Interviewer: The target is the FlgN protein from Paenibacillus.

Target sequence: MSVSEIVNVLNRIIECHQELRELGTRKREAILQNSIEELSAIVQKESKAVKEIQELDQRRVVKINEYMVTRCYKTNPFITVGELVKLVFKAEEKQQLMDCQERLLKEIRELKELNALNQQLVEQSLGFIDLSLDLLTATPEQDAIYANPTQQGQAKRKNAYFDTRA

Starting binder: NRDSLKEKAKKVYKKLKKFFKKLEEEEEEDEGGDGDKKKKKKAIMKKIVRLLIIRIILLILAQSL

Here is the predicted structure of the unmutated complex.
């Protein structure tokens, strides 16, 4: 057994991560444009890609352990590509695995960065909604008894029968 | 942390819906006579809250993965 089956699985995992990055870029635009239809399509495709990655990762572990058994090594359900590289002696095969590892790590880092940016967008959007609700519940019609200059927050809550802030 | 943000979004969603229900109850109890300005202001507020509810649903969907 050669490393080619392992490299094929790794390349497919890399492709799934590249798809997730493309979907993440589209997701950011869908959030900005308030397009629930586009977002729903993206989330469905993301769910499929994540499921496929989970299946491919299980296949990766299986293929690595099969390779290790043929070389009389101990199997390990948590074995990494980096650990496999140390056990492979053919320079070409070692280089193929190292290349896949580097590419996959790059894709993972870039995807994490994109997800963090999208999370920040969601946090900012949520903050705006929460602030807008606070302003709406502080209207004079709901808090029209008295305005005490030194009790800004109290007047909004104590003198209105609406308690919508919490 | 995605789980924490999703819970925050759900809390804001509940606050929005509660406020929207209060606006609907006030409109149903209005016997009239307070003036068109108060009714127009409530109508505008309901439209704004409805748009915010749609927006928060989108944000929750964005976190569903």
């Amino acid at each position: 057994m050669s490393v080619s089956e392992i490299v094929n699985v790794l390349n497919r995992i890399i492709e799934c991560h590249q798809e997730l990055r493309e979907l993440g870029t589209r997701k950011r635009e869908a959030i900005l444009q308030n397009s629930i239809e586009e977002l729903s399509a993206i989330v469905q495709k993301e769910s499929k890609a994540v499921k496929e990655i989970q299946e491919l990762d299980q296949r990766r572990v299986v293929k690595i352990n099969e390779y290790m058994v043929t070389r009389c090594y101990k199997t390990n359900p948590f074995i990494t590509v980096g650990e496999l590289v140390k056990l492979v002696f053919k320079a070409e095969e070692k280089q193929q695995l190292m290349d896949c590892q580097e590419r996959l790590l790059k894709e993972i880092r870039e995807l994490k960065e994109l997800n963090a940016l999208n999370q920040q967008l969601v946090e900012q959007s949520l903050g705006f909604i929460d602030l807008s609700l606070d302003l709406l519940t502080a209207t004079p019609e709901q808090d029209a008894i008295y305005a005490n200059p030194t009790q800004q927050g109290q007047a909004k809550r104590k003198n209105a029968y609406f308690d919508t802030r919490a | 942390n995605r789980d924490s943000l999703k819970e925050k979004a759900k809390k804001v969603y509940k606050k929005l819906k509660k406020f929207f229900k209060k606006l609907e109850e006030e409109e149903e109890e209005d016997e009239g006579g307070d003036g068109d300005k108060k009714k127009k202001k409530k109508a505008i507020m309901k439209k704004i809250v409805r748009l915010l509810i749609i927006r928060i649903i989108l944000l929750i969907l964005a976190q569903s993965l």

Designer: All structures and binding outcomes here are computed predictions, not laboratory measurements.

Interviewer: The first design makes K41R in the binder's second helix, where K41 has no steady contact with the target. What happens?

Designer: Predicted binding is about the same, so the starting design remains the incumbent. Arginine keeps the positive charge and, like lysine, finds no lasting partner.

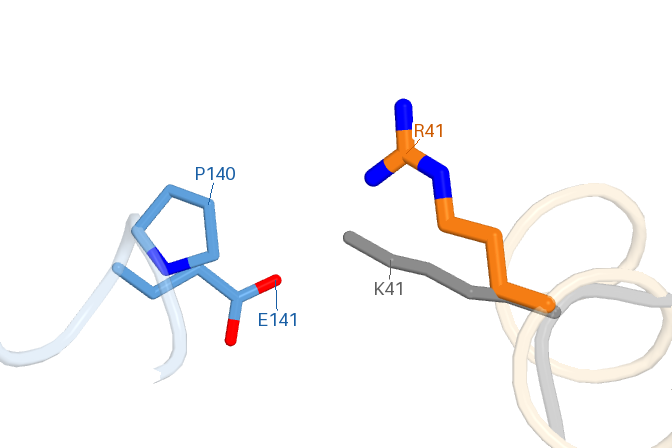
K41R near target P140 and E141, with the old side chain gray, the new one orange and target residues blue. Only one of the repeated predictions is pictured each time, with dashes for its possible hydrogen bonds; the text counts only contacts that most of the models share.

Interviewer: What about E26M in the binder's first helix? That glutamate has no regular target contact either.

Designer: The modelled complex is about as stable as before, and E26 stays. Methionine trades the charge for a hydrophobic chain but doesn't settle against the target.

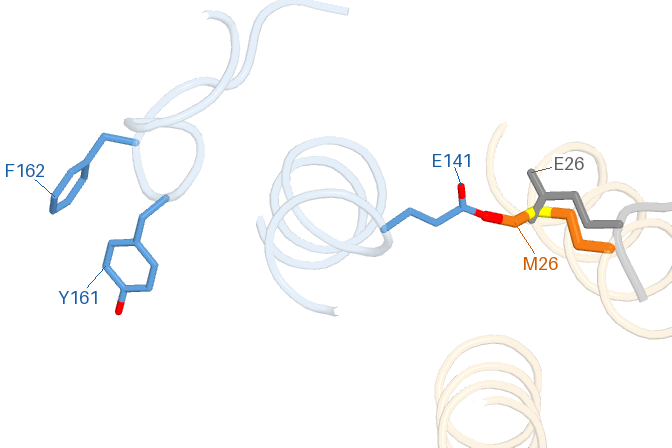
E26M with target E141, Y161 and F162.

Interviewer: F19, in the binder's first helix, lies against target L133, L136 and T137. How does F19Q fare?

Designer: It makes little difference to predicted binding and isn't kept. Glutamine still meets target L133 and T137 but loses L136, which suggests the aromatic ring is dispensable.

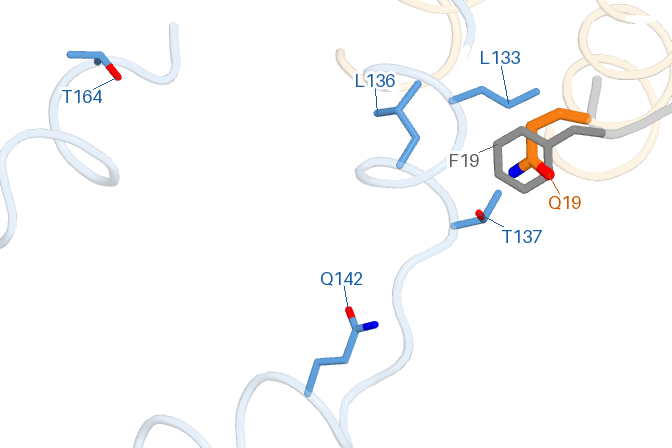
F19Q beside target L133, L136 and T137.

Interviewer: Next come R55H and L59W together, in the binder's second helix. R55 hydrogen-bonds to target N34, S125 and the backbone of I31, and rests on I129. L59 sits against target V122, S125 and L126.

Designer: The pair is predicted to destabilize the complex severely and is dropped. The binder can't be placed reliably, so new contacts can't be read. Histidine may be too short for arginine's hydrogen bonds, and tryptophan too bulky for leucine's space, but their effects can't be separated.

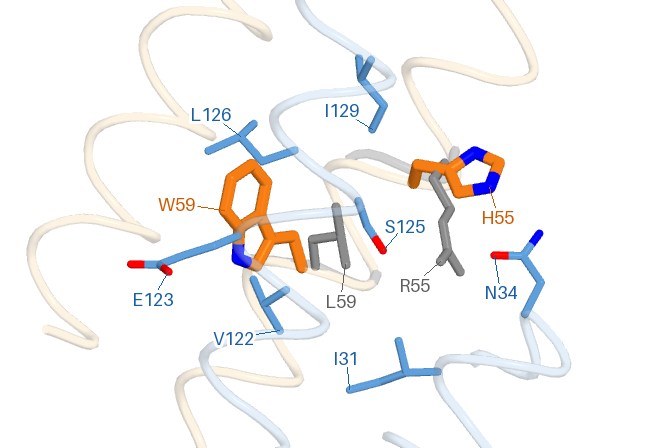
R55H and L59W laid onto the earlier design's pose, among target I31, N34, V122, S125, L126 and I129.

Interviewer: L52, in the same binder helix, contacts target I129. What does L52A do?

Designer: It is predicted to weaken binding, so leucine stays. Alanine only grazes target I129. Elsewhere, binder M45 picks up target L136, and binder L61 loses target S40. A methyl group probably leaves unfilled the hydrophobic space that leucine occupies.

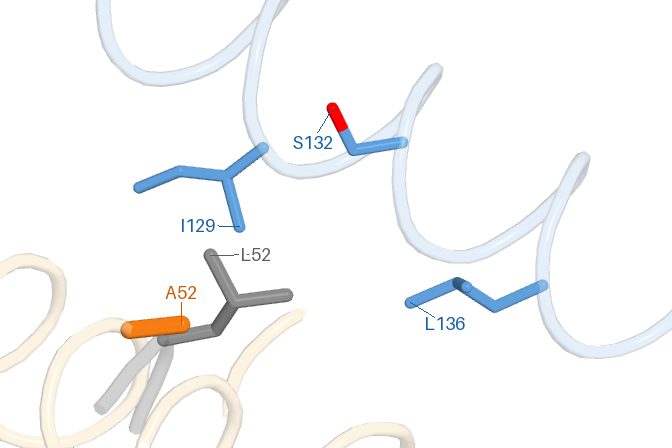
L52A with target I129, S132 and L136.

Interviewer: Another design pairs L5M with L59Y. Binder L5, in the first helix, touches target V122 and E123, while binder L59 covers target V122, S125 and L126.

Designer: Binding is predicted to weaken sharply, and neither mutation is kept. No trustworthy bound arrangement emerges. Both designs with a large aromatic at binder position 59 fare badly, hinting at a tight site, though each carries another mutation that could be responsible.

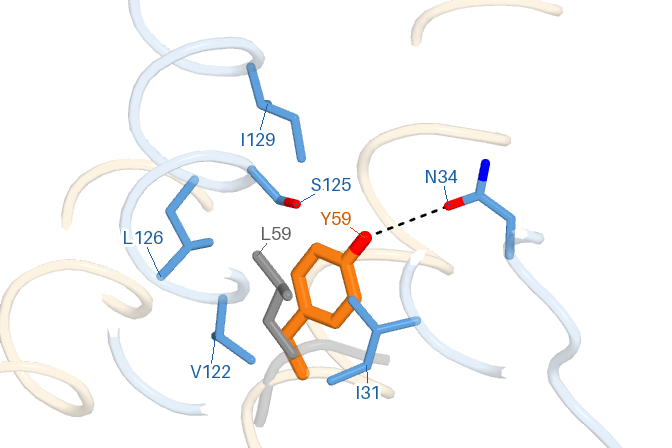
L59Y among target I31, N34, V122, S125, L126 and I129.

Interviewer: And K15R with L65N? K15, in the binder's first helix, forms a salt bridge with target D130 and leans on L133. L65, at the binder's tail, touches target E46, S47 and V50.

Designer: Together they are predicted to stabilize the complex, and both enter the incumbent. R15 retains lysine's contacts and adds a salt bridge to target D134. N65 exchanges leucine's packing for a backbone hydrogen bond to target S47, and binder M45 gains target L136. Arginine's broad charged group plausibly suits aspartates a helical turn apart, but neither mutation can be credited alone.

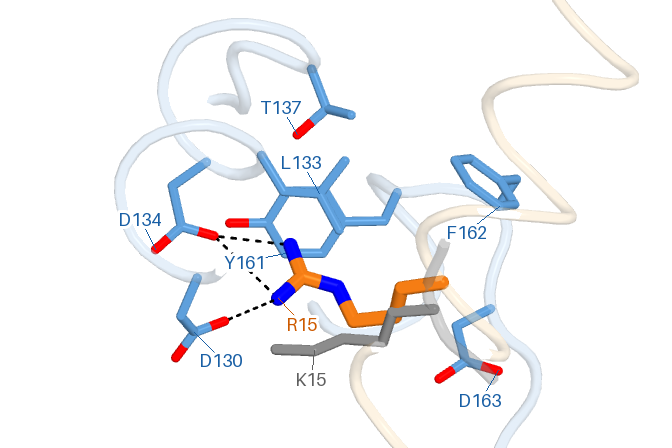
K15R with target D130, L133, D134 and T137.

Interviewer: Now F19M comes with A62Y. Binder F19 rests on target L133, L136 and T137. A62, late in the binder's second helix, nestles against target I31 and L39 and makes a backbone hydrogen bond to K27.

Designer: The prediction is a greatly destabilized complex, so the incumbent stands. M19 loses target L133. Y62 contacts target K27, I31, L39, N118 and V122, with a hydrogen bond to N118. Binder L5 gains target L126, but binder R55 loses its hydrogen bond to target S125. Tyrosine may disturb the neighbouring fit, although the methionine could contribute too.

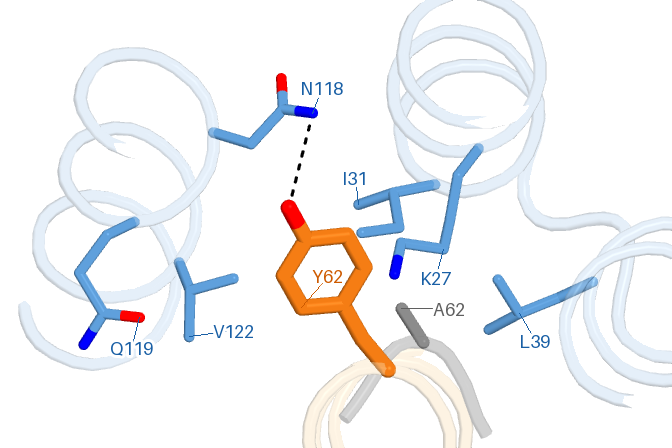
A62Y among target K27, I31, L39, N118 and V122.

Interviewer: The binder's N-terminal N1 only brushes target Q119. Does N1T matter?

Designer: Predicted binding holds level, and N1 stays. Threonine, also small and polar, is just as loosely engaged with target Q119. Farther along, binder V12 gains contact with target I129.

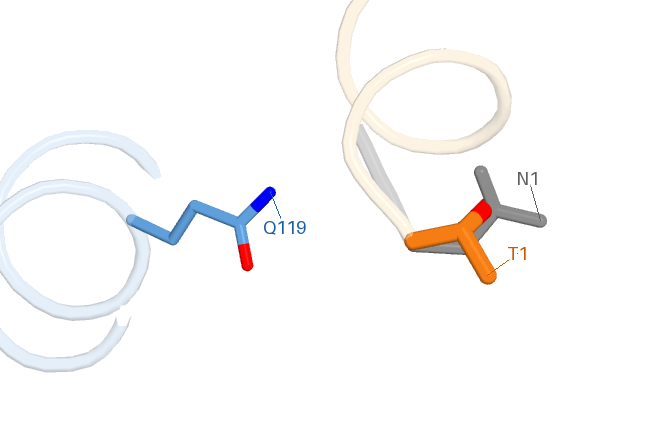
N1T beside target Q119.

Interviewer: M45, in the binder's second helix, lies on target L136. What comes of M45K?

Designer: It is predicted to strengthen binding and joins K15R and L65N in the incumbent. Lysine keeps target L136 and reaches P140. Binder V12 shifts from target L126 to I129, binder I56 gains target L126, and binder N65 hydrogen-bonds to target E46. Lysine's carbon chain may supply packing while its charge stays in water, though the benefit could also come from those distant adjustments.

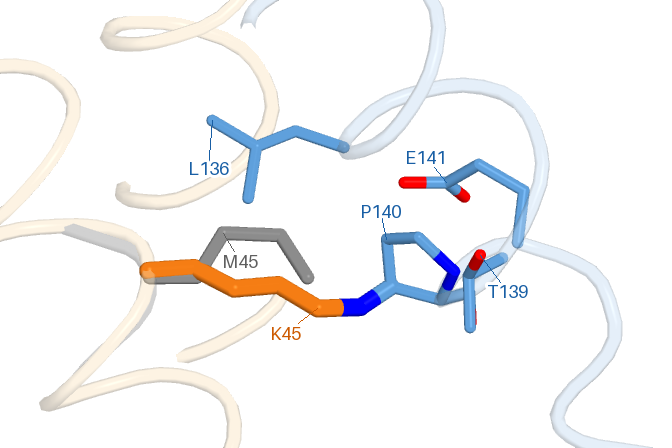
M45K with target L136, T139, P140 and E141, the old binder laid onto the new pose.

Interviewer: Binder L61, toward the end of that helix, meets target L39, S40 and V43. How about L61V?

Designer: The complex is predicted to be similarly stable, so leucine remains. Valine contacts target I36 and L39 instead. This patch seems able to accommodate either aliphatic shape.

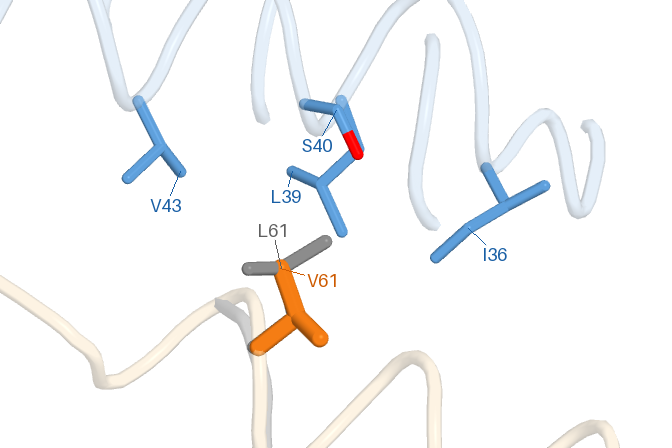
L61V with target I36, L39, S40 and V43.

Interviewer: Back to binder F19, against target L133, L136 and T137. What does F19Y bring?

Designer: No real change in predicted binding, and it isn't adopted. Tyrosine preserves the packing and hydrogen-bonds to the backbone of target L136. Meanwhile, binder K45 loses that same leucine, and binder N65 loses its bond to target E46. The gains and losses may cancel.

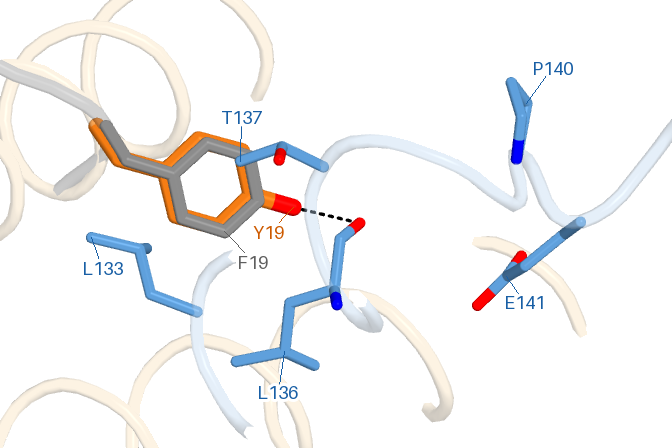
F19Y beside target L133, L136, T137 and P140.

Interviewer: K45F and L58H are both in the binder's second helix. K45 touches target L136 and P140, and L58 sits among target I31, N34, S35, I36 and L39. How do they do together?

Designer: They are predicted to weaken binding drastically and are discarded. The binder's placement is too uncertain to assign contacts. Polar histidine may be a poor match for the target's I31, I36 and L39, but the phenylalanine can't be ruled out as a cause.

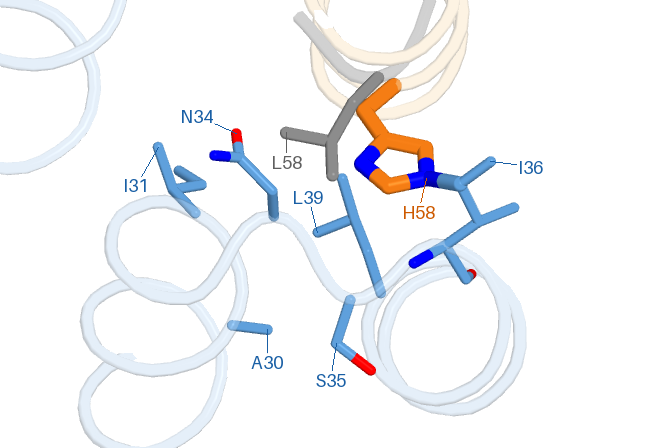
L58H among target A30, I31, N34, S35, I36 and L39.

Interviewer: The neighbouring binder residue, I57, has no consistent target contact. What follows from I57V?

Designer: Modelled stability hardly moves, and the incumbent is unchanged. Valine just skims target I36, so this position probably lies at the edge of the interface.

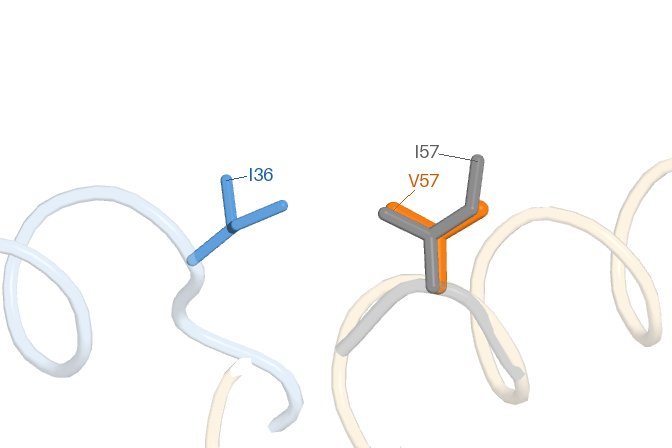
I57V near target I36.

Interviewer: V12, in the binder's first helix, currently touches target I129. What about V12L?

Designer: Leucine is predicted to stabilize the complex, making this design the incumbent. It spans target L126, I129 and D130, although binder R55 loses packing against target I31. The longer side chain probably fills the space along the target helix better, and leucine generally suits a helix more than valine does.

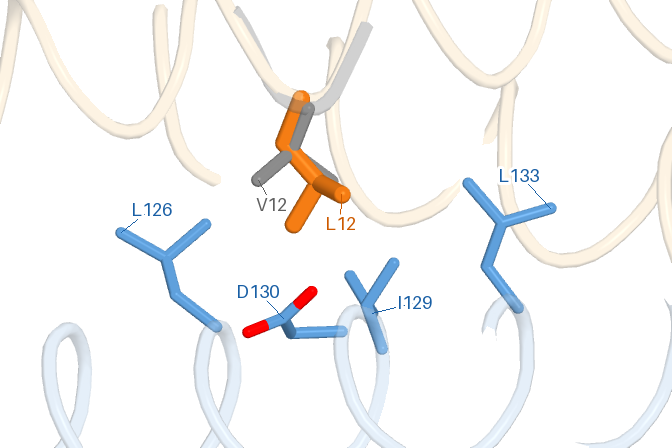
V12L with target L126, I129, D130 and L133.

Interviewer: A62F comes on its own. Binder A62 sits against target I31 and L39, with its backbone hydrogen bond to K27. What is the result?

Designer: Weaker binding is predicted, so alanine stays. Phenylalanine keeps those interactions and adds packing against target K27, N118 and V122. However, binder R55 loses its bond to target S125, and binder I56 and L58 lose target L126 and I31, respectively. That R55 bond also disappears in the design containing A62Y, suggesting that a ring here props the helix away from its best fit.

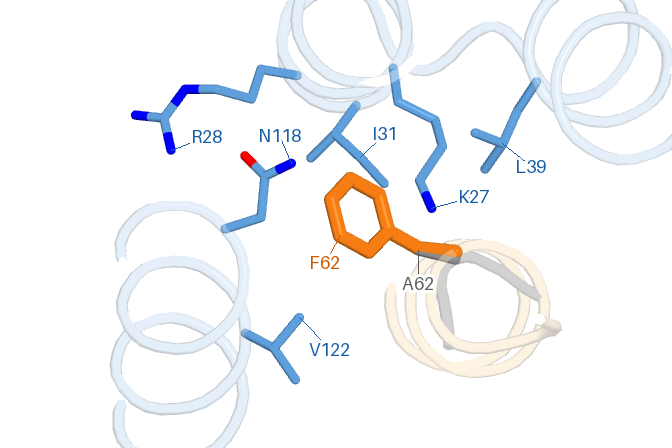
A62F among target K27, I31, L39, N118 and V122.

Interviewer: K8, in the binder's first helix, lacks a steady target partner. How does K8R turn out?

Designer: Predicted binding is essentially unchanged, and lysine is retained. Arginine reaches target L126, but may add little to a residue the binder already covers.

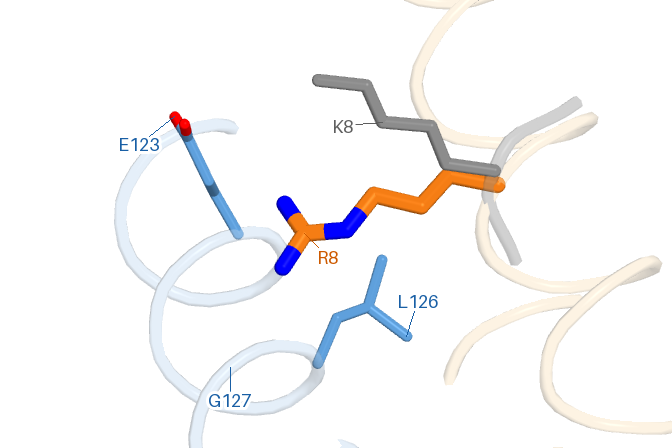
K8R with target E123, L126 and G127.

Interviewer: Which design is best overall?

Designer: The one carrying V12L, K15R, M45K and L65N, which is predicted to bind far more strongly than the start and has a confidently modelled interface.

Final binder: NRDSLKEKAKKLYKRLKKFFKKLEEEEEEDEGGDGDKKKKKKAIKKKIVRLLIIRIILLILAQSN

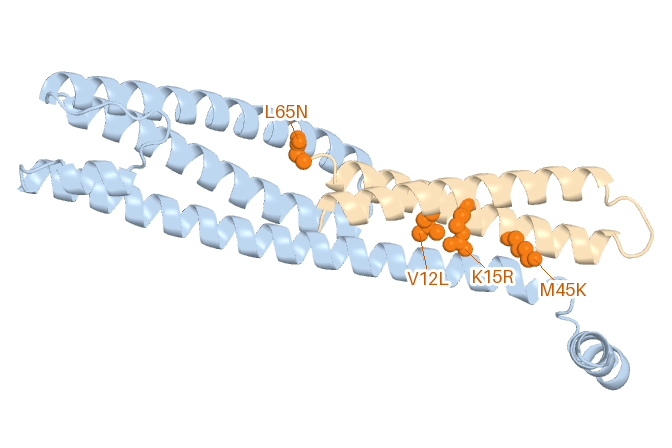
The whole final complex, with the target pale blue, the binder pale orange and side chains that differ from the start as orange spheres.

Interviewer: What does this target want from a binder?

Designer: The predictions favor aliphatic side chains along the target's V122, L126, I129 and L133, supplied by binder L5, L12, L16, L52, I56 and L59. Reach matters, since leucine does better than valine at 12 and alanine at 52. Binder L58, L61 and A62 cover the target patch around I31 and L39, with valine tolerated at 61 and a small residue preferred at 62.

Among polar groups, they favor keeping binder R55, which hydrogen-bonds to target I31, N34 and S125, and lysine over methionine at binder position 45, beside target L136. Binder R15 pairs with target D130 and D134, though its predicted benefit is seen only alongside L65N. The single mutations at binder positions 1, 8, 19, 26, 41 and 57 change little.

The predictions argue against shrinking binder L52 or putting an aromatic ring at 62, even when it adds contacts. Histidine at 55 or 58 and large aromatics at 59 also look best avoided, although that evidence comes only from paired mutations.